# Fitting a nanobody to a Rap1a domain protein

The surface our nanobody covered was a patch of helices and neighbouring loops on a Rap1a immunity protein domain-containing protein from Photobacterium. All the structures and binding effects that follow were computed, and none was measured.

Here was the target: MKNWILAIALFFTCHTHAQEVAWTGMKTDRLIVISEQGDKGFQFAMLYILGIADGLEGQRAISRVGPCRVEGTTTNHEIASKILNSVKALDKPKEPAGKVVINAYLSSYCPDSMTQ

And here was the starting nanobody: QVQLQESGGGLVQAGGSLRLSCAASGGTFIPVAMGWFRQAPGKEREFVAASNWLSGSTYYADSVRGRFTISRDNAKNTVYLEMNSLKPEDTAVYYCAATNNANVDVRKEKGYRFWGQGTQVTVSS

This is the structural model for those sequences.
Amino acid sequence: MKNWILAIALFFTCHTHAQEVAWTGMKTDRLIVISEQGDKGFQFAMLYILGIADGLEGQRAISRVGPCRVEGTTTNHEIASKILNSVKALDKPKEPAGKVVINAYLSSYCPDSMTQ
Amino acid sequence: QVQLQESGGGLVQAGGSLRLSCAASGGTFIPVAMGWFRQAPGKEREFVAASNWLSGSTYYADSVRGRFTISRDNAKNTVYLEMNSLKPEDTAVYYCAATNNANVDVRKEKGYRFWGQGTQVTVSS
């Protein structure tokens, strides 16, 4: 009788541990190669990056946390270029592109106090 | 949960060498910079060396320049500190630090969000 109470507690504890993200599988090296294939390639990379940025900002709004970036002075092209450059500099060719883009965006626009 | 794991500390004679390692792990975290700080008994913690992975730049305190070399393995989110020509005044607890903030001064403690527990380095005369 006493033992299954402990087993239930252990089961709940294990069930609440961090879960792995199911990334879509595109690796960072592919995003970089695409971004270097002329204007169309760069536009693909830009839309990919900006889609992730909008998702992050949208989730922050849903969670009632302040935005990482305030609308105003920079173009979408400037944001995407800055993030793409950070992605290249992080040099994680075998990591999922979404993971690296998220980290690059947050490092640029969400200071440690805002990403907590 | 982000964790920093230091290794490579120990006891060494003056003039000797040690190599410290620190790996950052946990979740989706990718650091943009990592660094080393040290604290000798009765002193404030001080900057030793840092690697900014976004700029590719390395930074050294004047007291260690030319003797210490910081390097990185981006695939493992790991930073190394090669310490040569060690002196008794290098005796301290060495702390690894990491940040995901692109806009900080990597030479300052305030720039780092994540810290290891420290590893002791003792340099005997």

Residues were numbered sequentially along each chain, without an antibody scheme. Each mutant was built on, and compared with, the best design so far, which we called the template.

## 1. I30N

We began in CDR1 with I30N, and predicted binding was much weaker. The isoleucine had nestled against target L90, K99, V100 and N103, its backbone hydrogen-bonded to that N103. With asparagine, the nanobody could not be placed reliably. A polar amide probably made a poor partner for the target's leucine and valine.

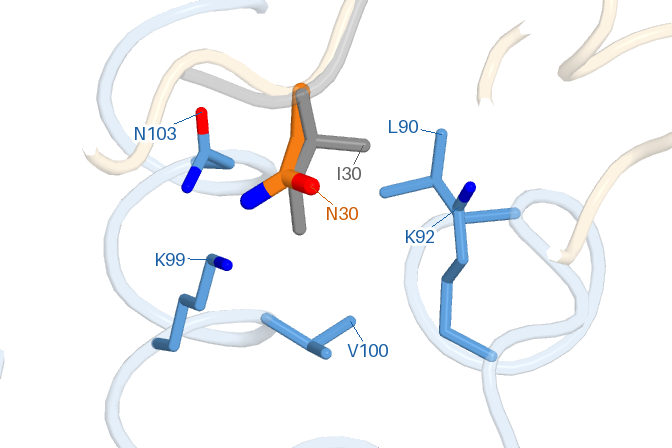
I30N is overlaid on the earlier pose, with the old side chain gray, the new one orange, and target L90, K92, K99, V100 and N103 blue. Only one of the repeated predictions is pictured each time, with dashes for its possible hydrogen bonds; the discussion ignores those that don't recur across predictions.

## 2. L54F

In CDR2, L54F came out far behind in the prediction. Leucine had rested on target S86 and L90, whereas the mutant found no convincing orientation. Both side chains were hydrophobic, so the ring's size or shape was the likely problem.

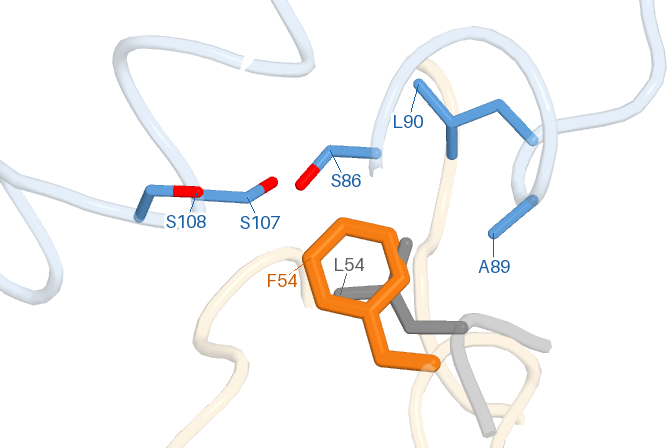
L54F appears beside target S86, A89, L90, S107 and S108.

## 3. T28F+F29W

Back in CDR1, T28F+F29W was predicted to boost binding and became the template. F28 kept threonine's contacts with target W23 and N103 while adding packing against K99 and I102. Binder F29 had only grazed target N103, but W29 lay against target L106 and M114. The larger side chains plausibly buried more nonpolar surface, though we could not credit either alone.

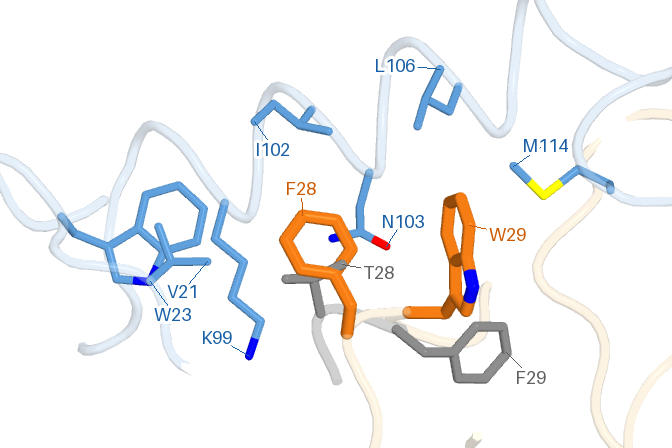
T28F+F29W is shown among target W23, K99, I102, N103, L106 and M114.

## 4. I30V+N101R

I30V+N101R, spanning CDR1 and CDR3, was predicted to bind far more weakly. Valine retained isoleucine's contacts with target K92 and N103 but no longer reached V100. Binder R101, like the asparagine before it, merely skimmed target S107 and P111. Shortening position 30 may have loosened the packing, although arginine could have shared the blame.

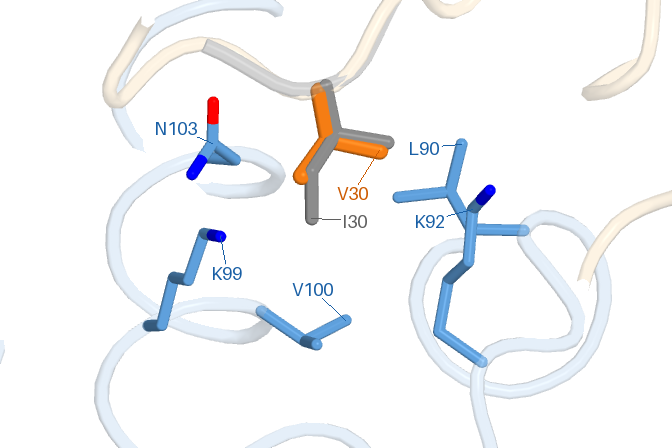
I30V is drawn with target L90, K92, K99, V100 and N103.

## 5. W53F+K110E

Next came W53F+K110E, in CDR2 and CDR3, which was more likely to bind, by the model, and was carried forward. Binder position 53 brushed target A89 before and after, and position 110 made no lasting contact with either charge. The contacts did not explain this gain.

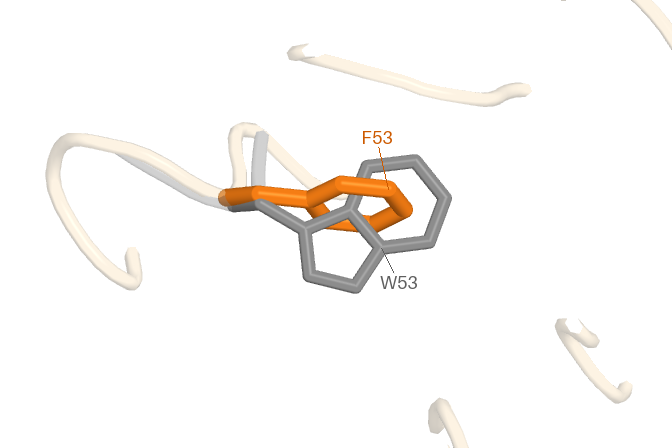
W53F is shown with no target residue near enough to draw.

## 6. F28L+P31I

The CDR1 pair F28L+P31I was predicted to diminish binding sharply. F28 had pressed against target W23, K99 and I102, while binder P31 scarcely met target L90. The mutant gave no dependable structure, leaving us to suspect the loss of aromatic packing, of proline's rigidity, or both.

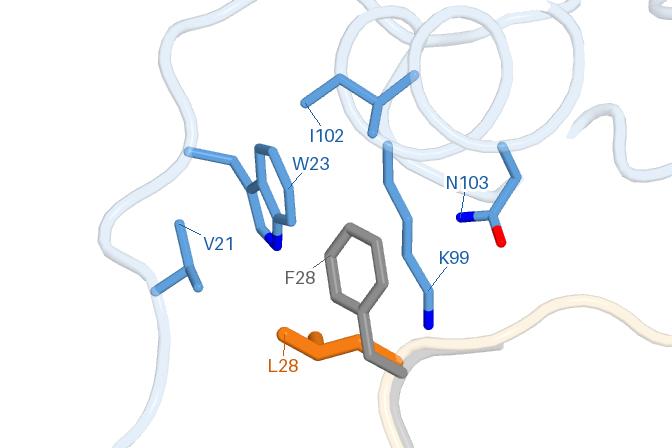
F28L appears with target V21, W23, K99, I102 and N103.

## 7. F28L+R113N

Paired with a CDR3 substitution as F28L+R113N, the same leucine came out behind in the prediction. It touched target V21 in place of W23, K99 and I102. Binder R113 had hydrogen-bonded to the backbone of target M114 and leaned on T115 and Q116, a stretch that asparagine hardly reached. Either shortening could have mattered.

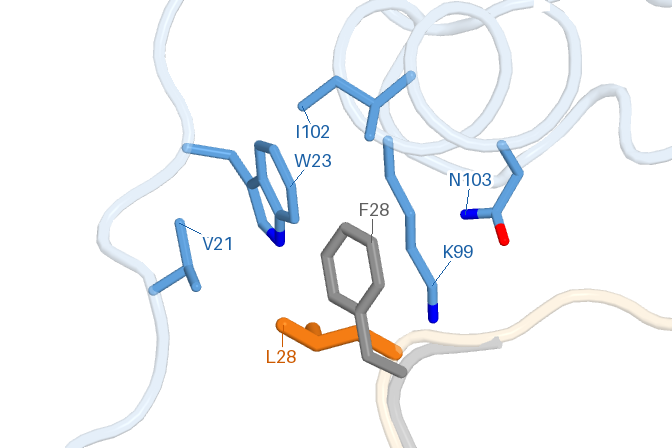
F28L is viewed against target V21, W23, K99, I102 and N103.

## 8. N100F

With N100F alone, in CDR3, predicted binding was stronger, and we had a new template. Like asparagine, phenylalanine lay against target M114, and its backbone also hydrogen-bonded to target S107. A nonpolar ring presumably suited methionine better than an amide did, although CDR1 contacts shifted as well.

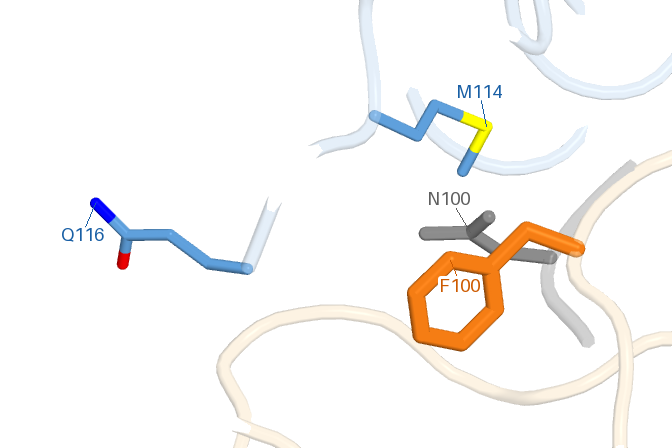
N100F is shown beside target M114 and Q116.

## 9. G27D

The CDR1 mutant G27D was less likely to bind, by the model. Glycine had glanced off target Q116, and aspartate made only faint contact with target K99, forming no salt bridge. Next door, binder F28 lost its hold on that lysine while regaining target I102 and N103. Perhaps glycine's flexibility had let the loop sit more comfortably.

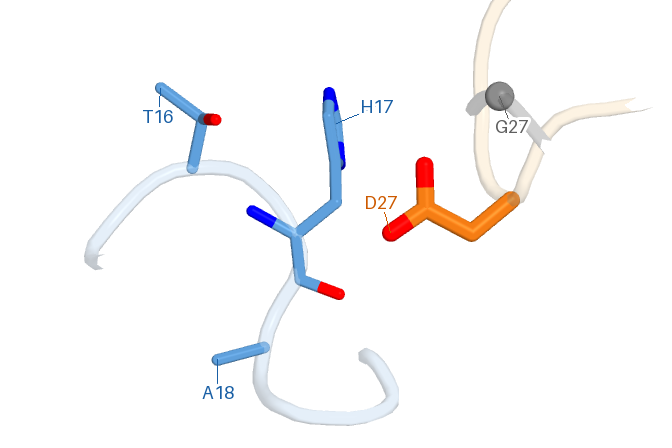
G27D appears near target T16, H17 and A18, with the old binder overlaid on the new pose.

## 10. A102D+F114K

A102D+F114K, both in CDR3, was predicted to bind more tightly and took over as template. Aspartate preserved alanine's packing and backbone-to-backbone hydrogen bond with target S107, and added a salt bridge to target K82. Binder position 114 went from no persistent contact to a light touch on target Q116. The charge pair was the more obvious explanation, but it was never tested alone.

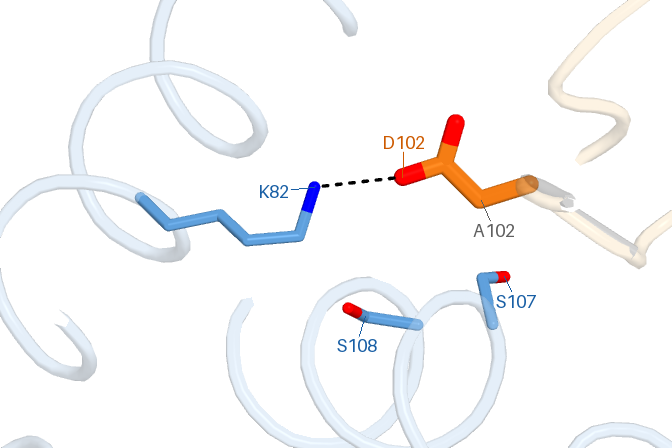
A102D is drawn with target K82, S107 and S108.

## 11. P31F+N103S

For P31F+N103S, in CDR1 and CDR3, predicted binding was far weaker. Phenylalanine, like proline, hardly engaged target L90. Binder N103 had hydrogen-bonded to the backbone of target S108, and the shorter serine lost that link. New contacts elsewhere, including a salt bridge from binder R113 to target D112, apparently did not compensate.

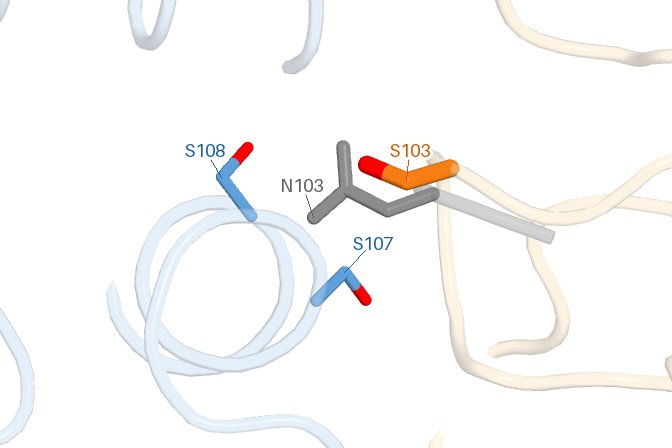
The binder's N103S is shown near target S107 and S108.

## 12. W29F+P31R

W29F+P31R, within CDR1, was much less likely to bind, by the model. Tryptophan had covered target N103, L106 and M114 and hydrogen-bonded to the T115 backbone, while proline sat at the fringe of target L90. No trustworthy arrangement emerged for the mutant. The smaller ring, lacking tryptophan's NH, may have hurt, as may replacing proline.

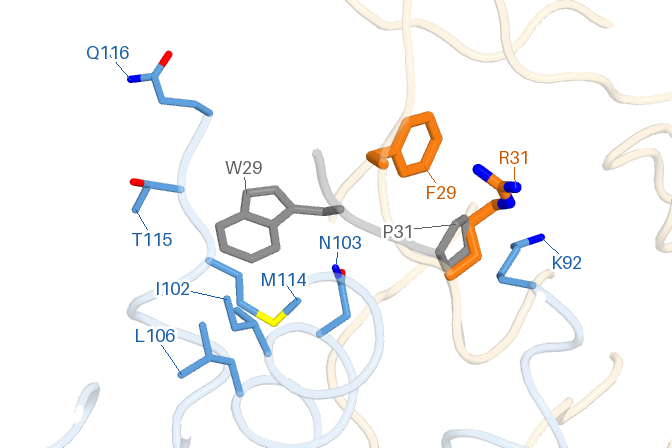
W29F+P31R is overlaid on the earlier pose among target K92, N103, L106, M114 and T115.

## 13. R113Y+K114Y

The CDR3 tyrosines of R113Y+K114Y came out well behind in the prediction. Y113 traded arginine's hydrogen bond to the target M114 backbone for one to the P111 backbone, and rested on target T115. Y114 bonded to the backbone of that T115, whereas lysine had only skirted target Q116. These contacts did not account for so large a drop.

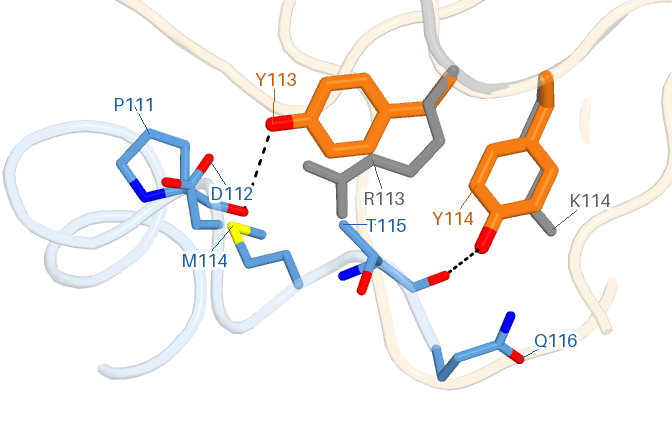
R113Y+K114Y appears alongside target P111, D112, M114, T115 and Q116.

## 14. V32E+R113K

V32E+R113K, in CDR1 and CDR3, was predicted to diminish binding greatly. Valine had lightly touched target L90 and S107. Glutamate hydrogen-bonded to that serine, but binder F100 and D102 lost their backbone bonds to it. Lysine, meanwhile, lay on target T115 without arginine's bond to M114. Disturbing these backbone links probably cost more than the new bond returned.

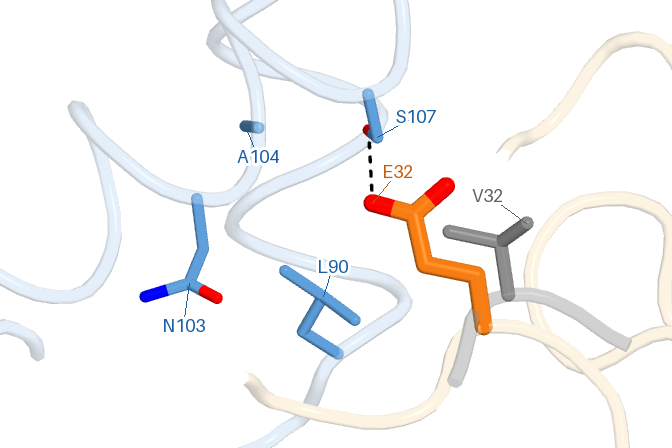
V32E is drawn with target L90, N103, A104 and S107.

## 15. F28L+W29T

In CDR1, F28L+W29T was predicted to bind much more weakly. Leucine again exchanged target W23, K99 and I102 for V21. Threonine kept target M114 but gave up tryptophan's contacts with N103, L106 and T115. The smaller side chains seemed unable to span this surface.

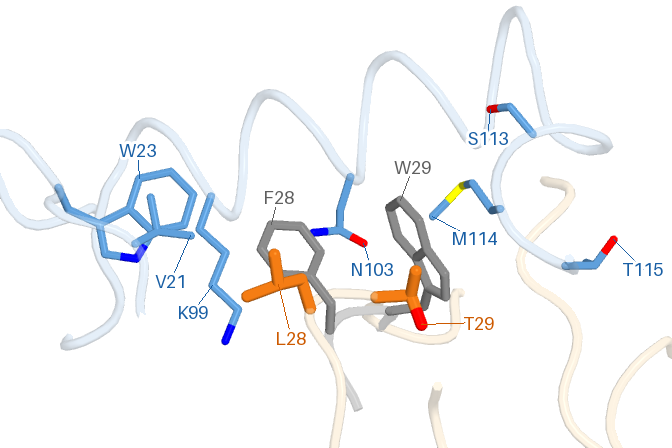
F28L+W29T is shown among target V21, W23, K99, N103, M114 and T115.

## What the predictions favored

The best design was mutant 10, carrying T28F+F29W+W53F+N100F+A102D+K110E+F114K. It was predicted to bind much more tightly than the starting nanobody, with a confidently modelled interface.

Its sequence was: QVQLQESGGGLVQAGGSLRLSCAASGGFWIPVAMGWFRQAPGKEREFVAASNFLSGSTYYADSVRGRFTISRDNAKNTVYLEMNSLKPEDTAVYYCAATFNDNVDVRKEEGYRKWGQGTQVTVSS

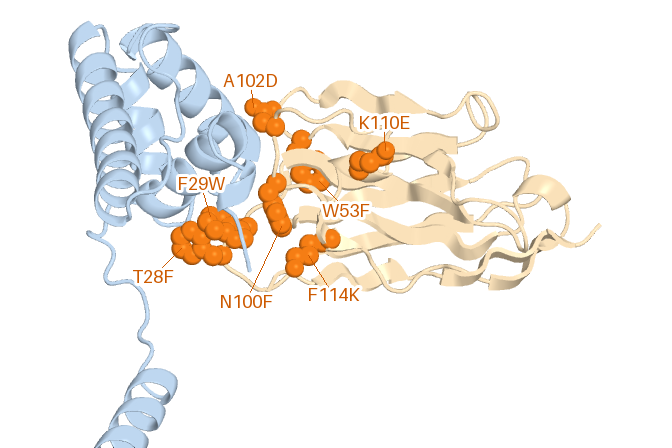
The final complex shows the target in pale blue and the binder in pale orange, with side chains changed from the start as orange spheres.

So what did this target want? In CDR1, the predictions favored large aromatics: F28 against target W23, K99 and I102, and W29 against target N103, L106 and M114. Around target L90, they favored the aliphatic side chains of binder I30 and L54, while framework N74, A75 and N77 hydrogen-bonded to target K92.

In CDR3, they favored phenylalanine at 100 against target M114 and, less certainly, aspartate at 102 facing target K82, with both backbones bonded to target S107. Binder N103 and R113 supplied hydrogen bonds to the target's backbone.

The predictions argued against a polar amide at binder position 30, a ring at 54, aspartate at 27, and shrinking the aromatic pair at 28 and 29. Every mutant replacing binder P31 or R113 also fell behind, though always alongside another substitution, so keeping those residues was the cautious choice.